The target is a bacterial protein containing a DUF2271 domain. Its binding site spans a helical stretch and the neighbouring strands and loops, where arginines and lysines mix with acidic residues, a tryptophan and a valine.

Target sequence: MPKRLLLPLALLSAPLLAADMDVTVEIPRLQVAEYHRPYVAIWLEKPDQSHAADLAVWYDLKLKDKEGEKWLKDLRQWWRRSGRSLEMPVDGLSAATRAVGTHSLKFSDSRTPLQALPAGEYRLVVEAVREVGGRELLRLPFSWPPQQTETQSIQGESELGAIRLTLNP

The binder is an 83-residue minibinder that meets the site mainly through its first and third helices.

Starting sequence: MTEEEQELQEDLDDLQEQLQELQEEVREENPELSTIVTVLIILISIVASSSLSFSEKKRLFKKIDRAKNRVKTEYRLQRERRR

Modelled complex:
């Protein structure tokens, strides 16, 4: 006897799955006389630049005597909006600098830092700075939570390559 | 004032603060670096109070900031040699 379909109840249920945010950051190869890996901060802000949530801070966290912390203030926007109020390192936020290439981060609203993010309009911000180098800051606006899968990207000009933001309901 | 103009003004203010902090750090230990930092403080103050255009201020800011970072690196290297 063929098995009867019991899937109608599953199809009528709204999934209770958390919304996801995927961020990719390209650290570009640069032709410069003196190369240092960039410090990078990734965070969310409201359109008025008020701070909403930190996502990642890549810096030289393992240097002796916390010497890597002396350069965090050169992430000027991040420092003004968040970093000066933090006691570094912060678990889940702080990590080492990244090599040239594309790096992915995944976040879910089932846990920190997105768990309590109110619905509204935001911008993803990526700021990078290099010792003996430049600084670049990129912004991607988005609405939270997503109503459908959305992908956006922006191309950096100097210290950052491509930044991609994907939101999944 | 545009968002970019506001951010440049904040960057100018931050660089002034950063240079004052660096001066306090180097003043008694390295008179040559201290002199360089004094010049940078004067230059950023001139840029901040000037009637230069946004693009001119941003270009000069980047040059002064790059010089500040070279001082920070040189000071760190000199301290490492004294150990």
């Amino acid at each position: 006897m063929p098995k009867r379909l019991l899937l109608p109840l599953a199809l009528l249920s709204a999934p209770l799955l958390a919304a996801d945010m995927d961020v990719t950051v390209e650290i570009p190869r640069l032709q410069v006389a003196e190369y240092h890996r960039p410090y990078v901060a990734i965070w969310l802000e409201k359109p008025d630049q008020s701070h909403a949530a930190d996502l990642a801070v890549w810096y030289d966290l393992k240097l002796k005597d916390k010497e890597g912390e002396k350069w965090l203030k050169d992430l000027r926007q991040w420092w003004r909006r968040s970093g000066r109020s933090l006691e570094m390192p912060v678990d889940g936020l702080s990590a080492a600098t990244r090599a040239v290439g594309t790096h992915s981060l995944k976040f879910s609203d089932s846990r920190t830092p997105l768990q309590a993010l109110p619905a509204g309009e935001y911008r993803l911000v990526v700021e990078a700075v290099r010792e003996v180098g430049g600084r670049e800051l990129l912004r991607l606006p988005f609405s939270w939570p997503p109503q459908q899968t959305e992908t956006q990207s922006i191309q950096g000009e100097s210290e950052l390559g491509a930044i991609r933001l994907t939101l999944n309901p | 004032m545009t968002e970019e103009e506001q951010e440049l003004q904040e960057d100018l203010d931050d660089l002034q603060e950063q240079l004052q902090e660096l001066q306090e750090e180097v003043r008694e230990e390295n008179p040559e670096l201290s002199t360089i930092v004094t010049v940078l403080i004067i230059l950023i103050s001139i840029v901040a109070s000037s009637s230069l255009s946004f693009s001119e201020k941003k270009r000069l800011f980047k040059k002064i900031d790059r010089a500040k970072n070279r001082v920070k690196t040189e000071y760190r290297l000199q301290r490492e040699r004294r150990r």

All structures and binding outcomes here are computed predictions, not measurements. Each mutant carries replacements in the binder and is compared with the parent sequence, the best design up to that point.

## Mutant 1: S45N

Binder Ser45, in helix 2, has no lasting contact with the target. If S45N is made, predicted binding is comparable. Asparagine finds no partner either, presumably because the position lies outside the interface. The parent sequence is kept.

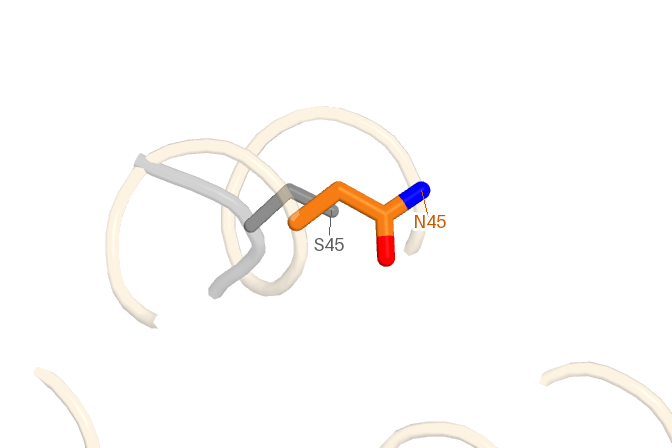
S45N, with no target residue near enough to draw; close-ups show old side chains in gray, new ones in orange and target residues in blue. Only one of the repeated predictions is pictured each time, with dashes for its possible hydrogen bonds; the description keeps to bonds found in a majority of the models.

## Mutant 2: E10D

In helix 1, binder Glu10 rests against target Arg80 and forms salt bridges with it and Arg81. E10D leaves the binder's predicted hold looser, so glutamate stays. Aspartate still touches Arg80 but makes neither bridge. With the charge unchanged, the likely cause is its shorter reach.

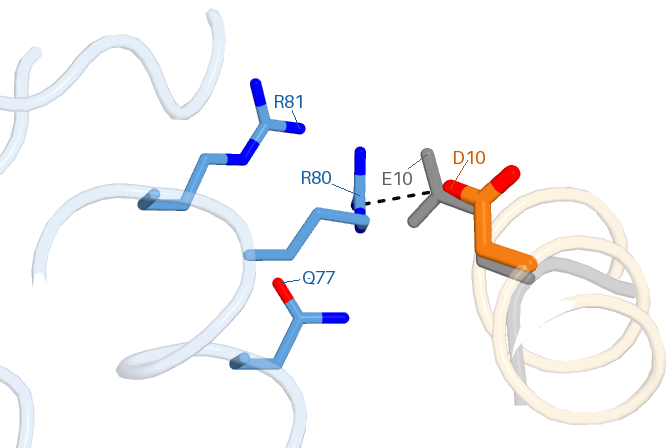
E10D beside target Gln77, Arg80 and Arg81.

## Mutant 3: E3I and R76V

Binder Glu3 hydrogen-bonds to target Gln49 and pairs with Arg123, while the binder's Arg76, in helix 3, pairs with target Glu131. The prediction for E3I with R76V is a large loss, and neither is kept. Isoleucine lies against target Gln49, valine against target Val132, and the binder shifts. Nonpolar contact seems a poor substitute for these salt bridges, though the two effects cannot be separated.

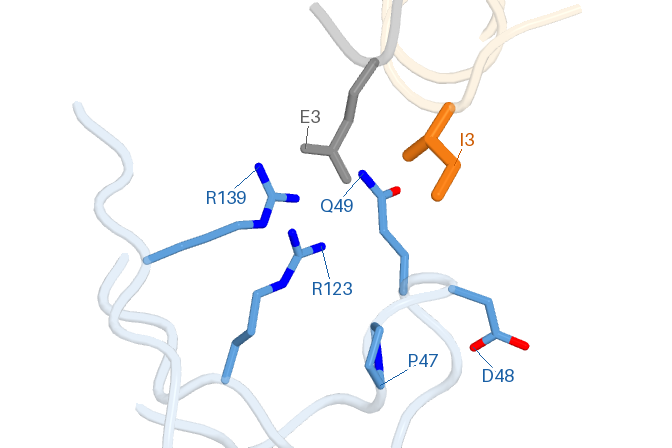
E3I near target Gln49, Arg123 and Arg139.

## Mutant 4: E7A and E10Q

Binder Glu7 engages target Gln49 and Arg139, and binder Glu10 bridges target Arg80 and Arg81. One would expect the E7A/E10Q mutant to bind far more weakly than the parent sequence, which stands. Alanine makes no lasting contact, glutamine offers Arg80 a neutral hydrogen bond, and binder Glu3 lets go of Gln49. Removing negative charge opposite these arginines is the probable cause.

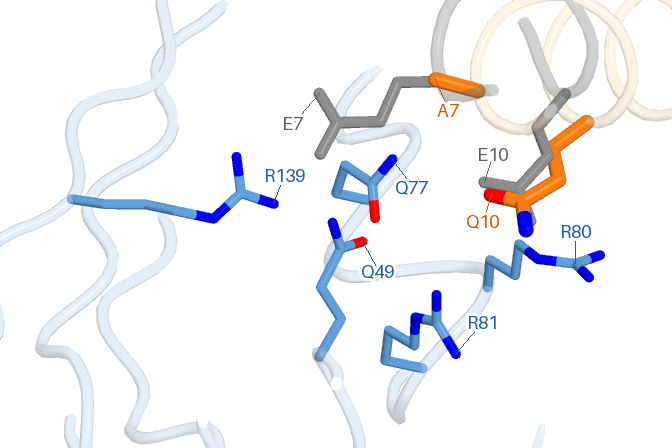
E7A and E10Q with target Gln49, Arg80, Arg81 and Arg139.

## Mutant 5: T73V

Binder Thr73, in helix 3, hydrogen-bonds to target Glu131. In models of the complex, the T73V mutant binds more favorably and becomes the parent sequence. Valine has a similar shape, with a methyl in place of the hydroxyl, and settles against target Trp71 and Glu131. Nonpolar contact with the tryptophan apparently outweighs the lost hydrogen bond.

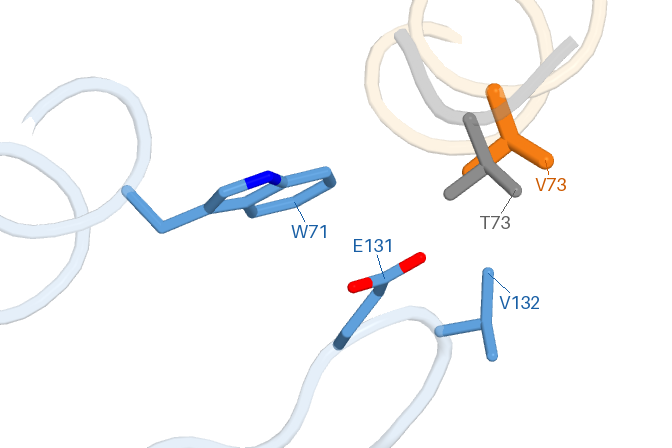
T73V among target Trp71, Glu131 and Val132.

## Mutant 6: E3R and E21K

Binder Glu3 and Glu21 pair with target Arg123 and Lys73, respectively. If E3R and E21K are made, predicted binding is much poorer, and both are dropped. The new arginine still hydrogen-bonds to target Gln49 but lies near Arg81, and the new lysine faces target Lys73. Attraction has probably turned to repulsion at both places.

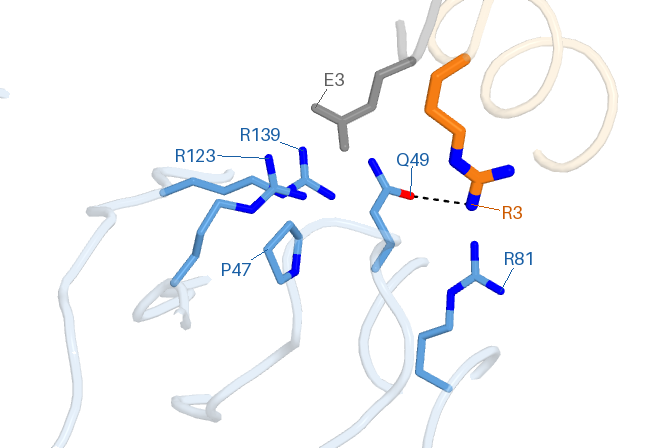
E3R near target Gln49, Arg81, Arg123 and Arg139.

## Mutant 7: E3H and Q6E

Binder Glu3 engages target Gln49 and Arg123, whereas binder Gln6 has no regular partner. E3H with Q6E leaves the modelled hold much looser, and the pair is set aside. Histidine only grazes Gln49, and the new glutamate finds no steady contact. This suggests that an acid nearby on the helix cannot stand in for one at position 3.

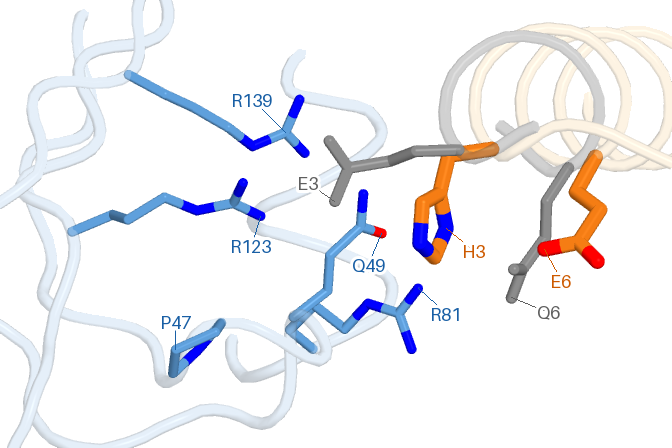
E3H and Q6E with target Gln49, Arg81, Arg123 and Arg139.

## Mutant 8: K72Y

Binder Lys72 lies along target Trp71, hydrogen-bonds to the backbone of target Lys70 and pairs with target Asp74. The prediction for K72Y is essentially no change, and lysine stays. Tyrosine gives up both polar links and leans on Lys70 and Trp71. Its broad ring may recover about as much as is lost.

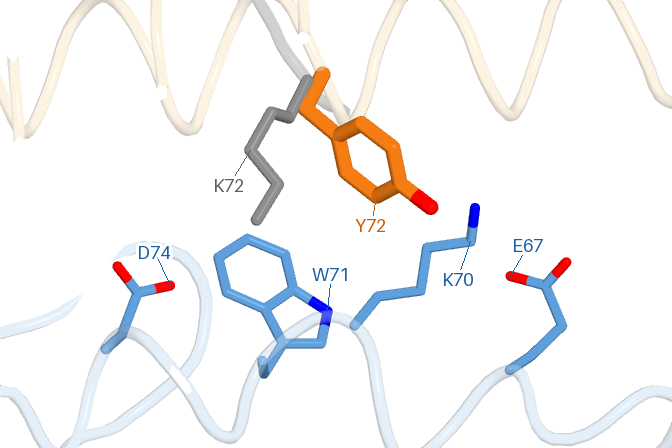
K72Y beside target Lys70, Trp71 and Asp74.

## Mutant 9: D11L

Binder Asp11 touches the target's Arg76 and forms a salt bridge with its Arg80. One would expect the D11L mutant to bind far more weakly, so aspartate is retained. Leucine keeps the Arg76 contact but loses the bridge, and binder Glu10 loses its own bridge to Arg80. Asp11 thus appears to support a wider network of charge pairs.

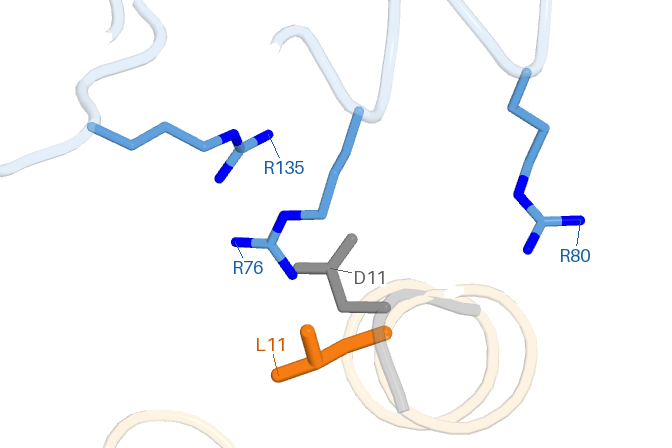
D11L among target Arg76, Arg80 and Arg135.

## Mutant 10: K62D and N69S

In helix 3, binder Lys62 has no lasting target contact, and binder Asn69 rests on target Trp71. In the modelled complex, the K62D/N69S mutant binds more favorably, and both replacements are carried forward. Serine touches target Val132 and hydrogen-bonds to its backbone, while binder Arg79 pairs with target Glu67. A small hydroxyl side chain may suit this loop, although the new aspartate, without a partner, could contribute through overall charge.

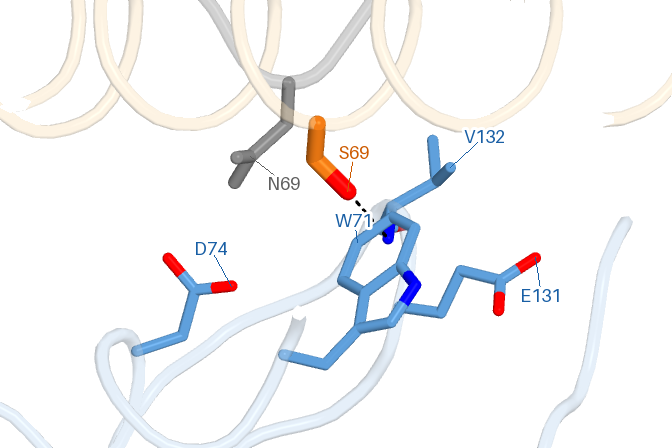
N69S with target Trp71, Asp74, Glu131 and Val132.

## Mutant 11: Q18D and R83Q

Binder Gln18 hydrogen-bonds to target Arg76 and the backbone of target Lys73; the binder's terminal Arg83 has no steady partner in the parent sequence. If Q18D and R83Q are made, predicted binding is better, and both are adopted. Aspartate forms salt bridges with target Lys73 and Arg76, and glutamine hydrogen-bonds to target Lys64. The bridges plausibly outweigh repulsion from nearby target Asp74, but either replacement could supply the gain.

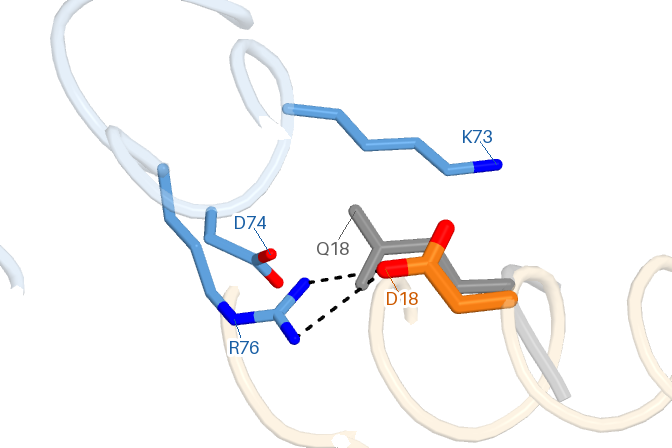
Q18D beside target Lys73, Asp74 and Arg76.

## Mutant 12: K72M

Binder Lys72 still engages target Trp71, Asp74 and the Lys70 backbone. K72M leaves the predicted hold looser and is not kept. Methionine lies against Lys70 and Trp71 without either polar link, and binder Asp11 loses a bridge to target Arg135. Unlike tyrosine, this slender side chain may offer too little surface to compensate.

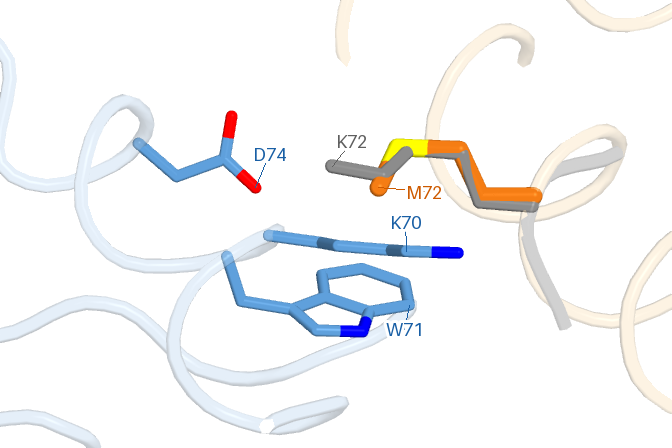
K72M beside target Lys70, Trp71 and Asp74.

## Mutant 13: E10S and V73I

Binder Glu10 pairs with target Arg80, and binder Val73 sits against target Trp71 and Glu131. The prediction for E10S with V73I is a large loss, so the parent sequence stands. Serine touches Arg80 without a salt bridge, isoleucine keeps valine's partners, and binder Lys72 loses its bridge to target Asp74. The missing carboxylate is a likely cause, though isoleucine's extra bulk may share the blame.

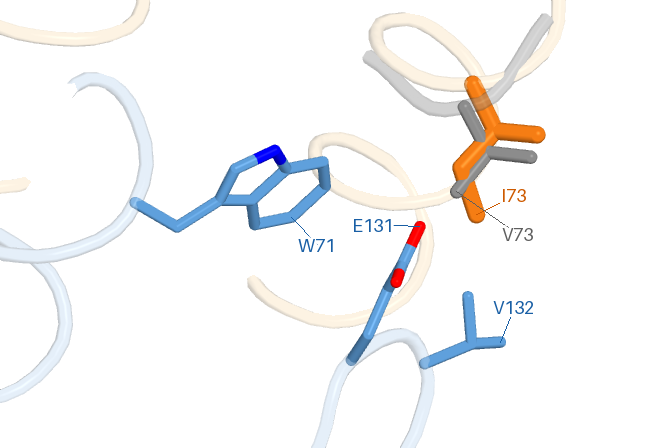
V73I among target Trp71, Glu131 and Val132.

## Mutant 14: E28G and K72M

Binder Glu28, in helix 1, has no regular target partner, while binder Lys72 meets target Lys70, Trp71 and Asp74. One would expect the E28G/K72M mutant to bind more weakly, and it is discarded. Glycine adds no contact, and methionine again lacks lysine's polar links. K72M alone could account for the result.

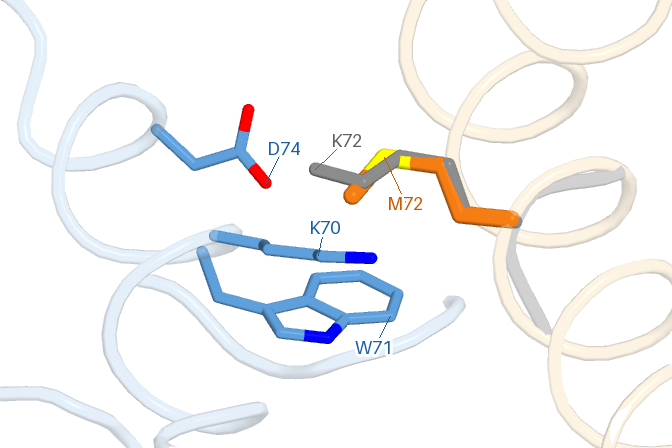
K72M in the E28G/K72M mutant, with target Lys70, Trp71 and Asp74.

## Mutant 15: D65M and K72M

Binder Asp65 pairs with target Arg76 but lies close to target Asp74, the partner of binder Lys72. In models of the complex, the D65M/K72M mutant binds about as favorably as the parent sequence, which is kept. Binder Met65 rests against target Asp74 and Arg76, and Met72 against target Lys70 and Trp71. D65M appears to offset the cost of K72M, perhaps by adding contact and removing repulsion between the two aspartates.

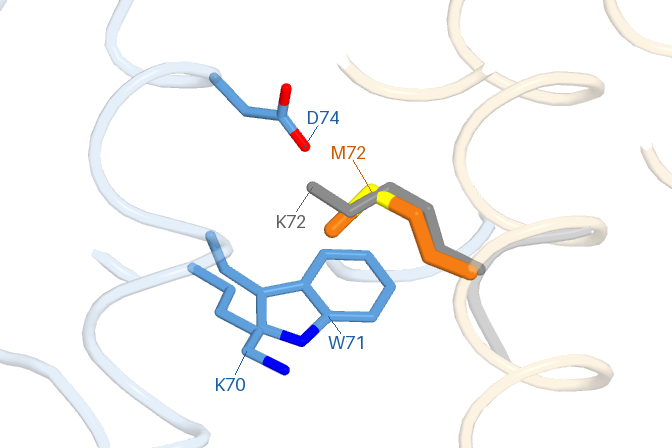
K72M in the D65M/K72M mutant, with target Lys70, Trp71 and Asp74.

## Mutant 16: R66K and K72M

Binder Arg66 touches target Val132, and binder Lys72 spans target Lys70, Trp71 and Asp74. If R66K and K72M are made, predicted binding is poorer, and neither is adopted. The new lysine reaches target Gly133 as well as Val132, but this conservative exchange seemingly cannot make up for the polar links lost at position 72.

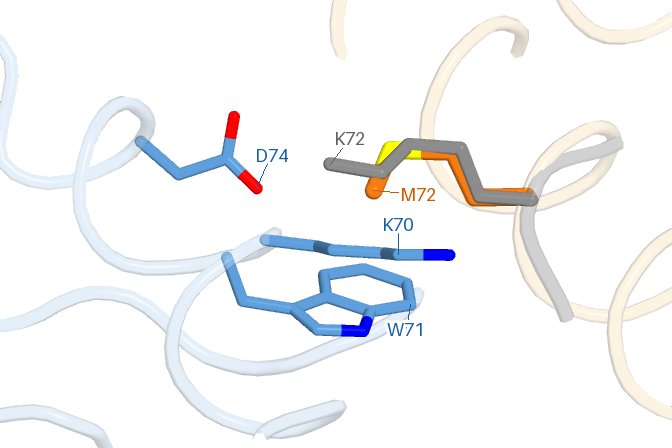
K72M in the R66K/K72M mutant, with target Lys70, Trp71 and Asp74.

## Mutant 17: E3Q and S69M

Binder Glu3 now bridges target Arg123 and Arg139, while binder Ser69 touches target Trp71 and hydrogen-bonds to the Val132 backbone. E3Q with S69M leaves the computed hold much looser, and both are dropped. Glutamine hydrogen-bonds to target Arg123 and the Pro47 backbone, and methionine retains only Trp71. The lost salt bridges and the lost bond to Val132 may both contribute.

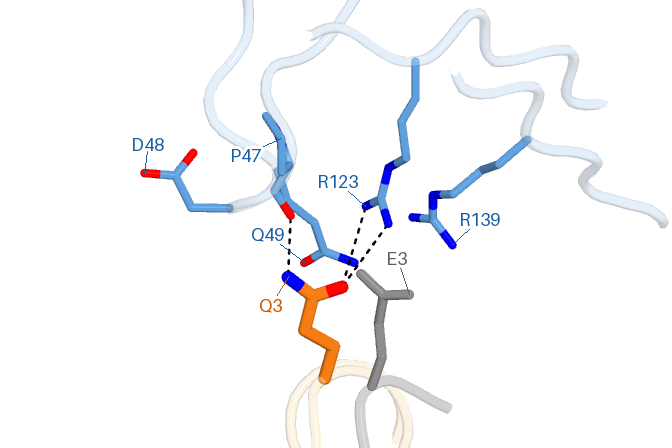
E3Q near target Pro47, Gln49, Arg123 and Arg139.

## Mutant 18: E3F and E10A

Binder Glu3 pairs with target Arg123 and Arg139, and binder Glu10 with target Arg80. The prediction for E3F with E10A is a loss, leaving the parent sequence in place. Phenylalanine lies against target Gln49 and Arg139, alanine touches Arg80, and binder Glu7 switches to target Arg80 and Arg81. The ring contact and this rearrangement may cushion the removal of two acids.

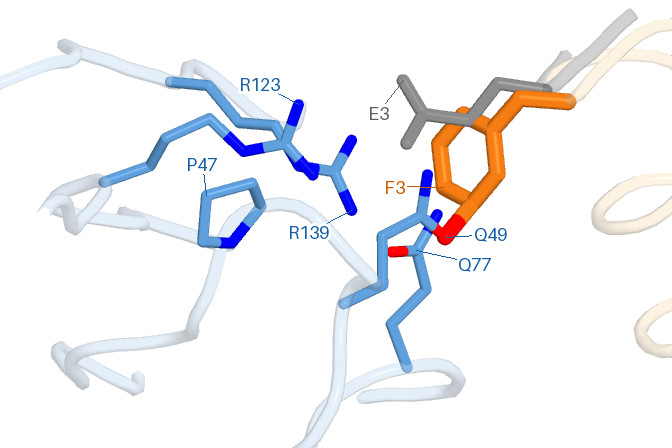
E3F near target Gln49, Arg123 and Arg139.

## The resulting design

The best design is mutant 11, which carries Q18D, K62D, N69S, T73V and R83Q and is predicted to bind far better than the starting sequence.

Final sequence: MTEEEQELQEDLDDLQEDLQELQEEVREENPELSTIVTVLIILISIVASSSLSFSEKKRLFDKIDRAKSRVKVEYRLQRERRQ

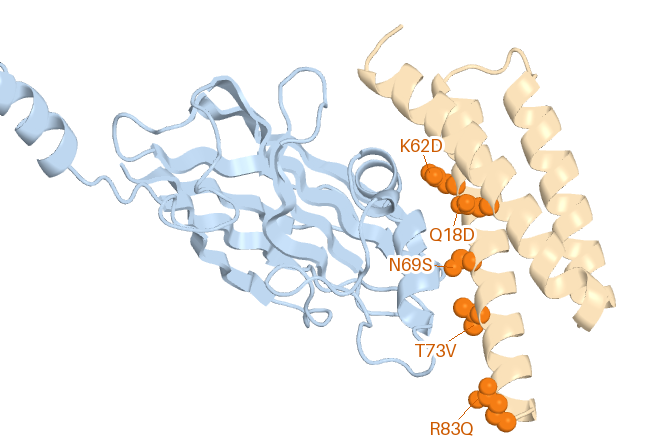
The final complex, with the target in pale blue, the binder in pale orange and side chains that differ from the start as orange spheres.

The predictions favor an acidic face on helix 1, with binder Glu3, Glu7, Glu10, Asp11, Asp14, Asp18 and Glu21 opposite the target's arginines and Lys73. Single replacements support aspartate at position 11 and the longer glutamate at 10. The case for Glu3 is consistent but rests on double mutants, and Asp14 is untested.

On helix 3, they favor compact side chains near target Trp71 and the loop bearing Glu131 and Val132: valine at binder position 73 and, less certainly, serine at 69. Position 72 suits lysine and tolerates tyrosine, whereas methionine breaks even only alongside D65M. The binder's Arg76 adds a salt bridge to target Glu131.

The changes to avoid, on these predictions, are shortening, neutralizing or reversing the interface acids of helix 1, and trading an established salt bridge for aliphatic contact alone.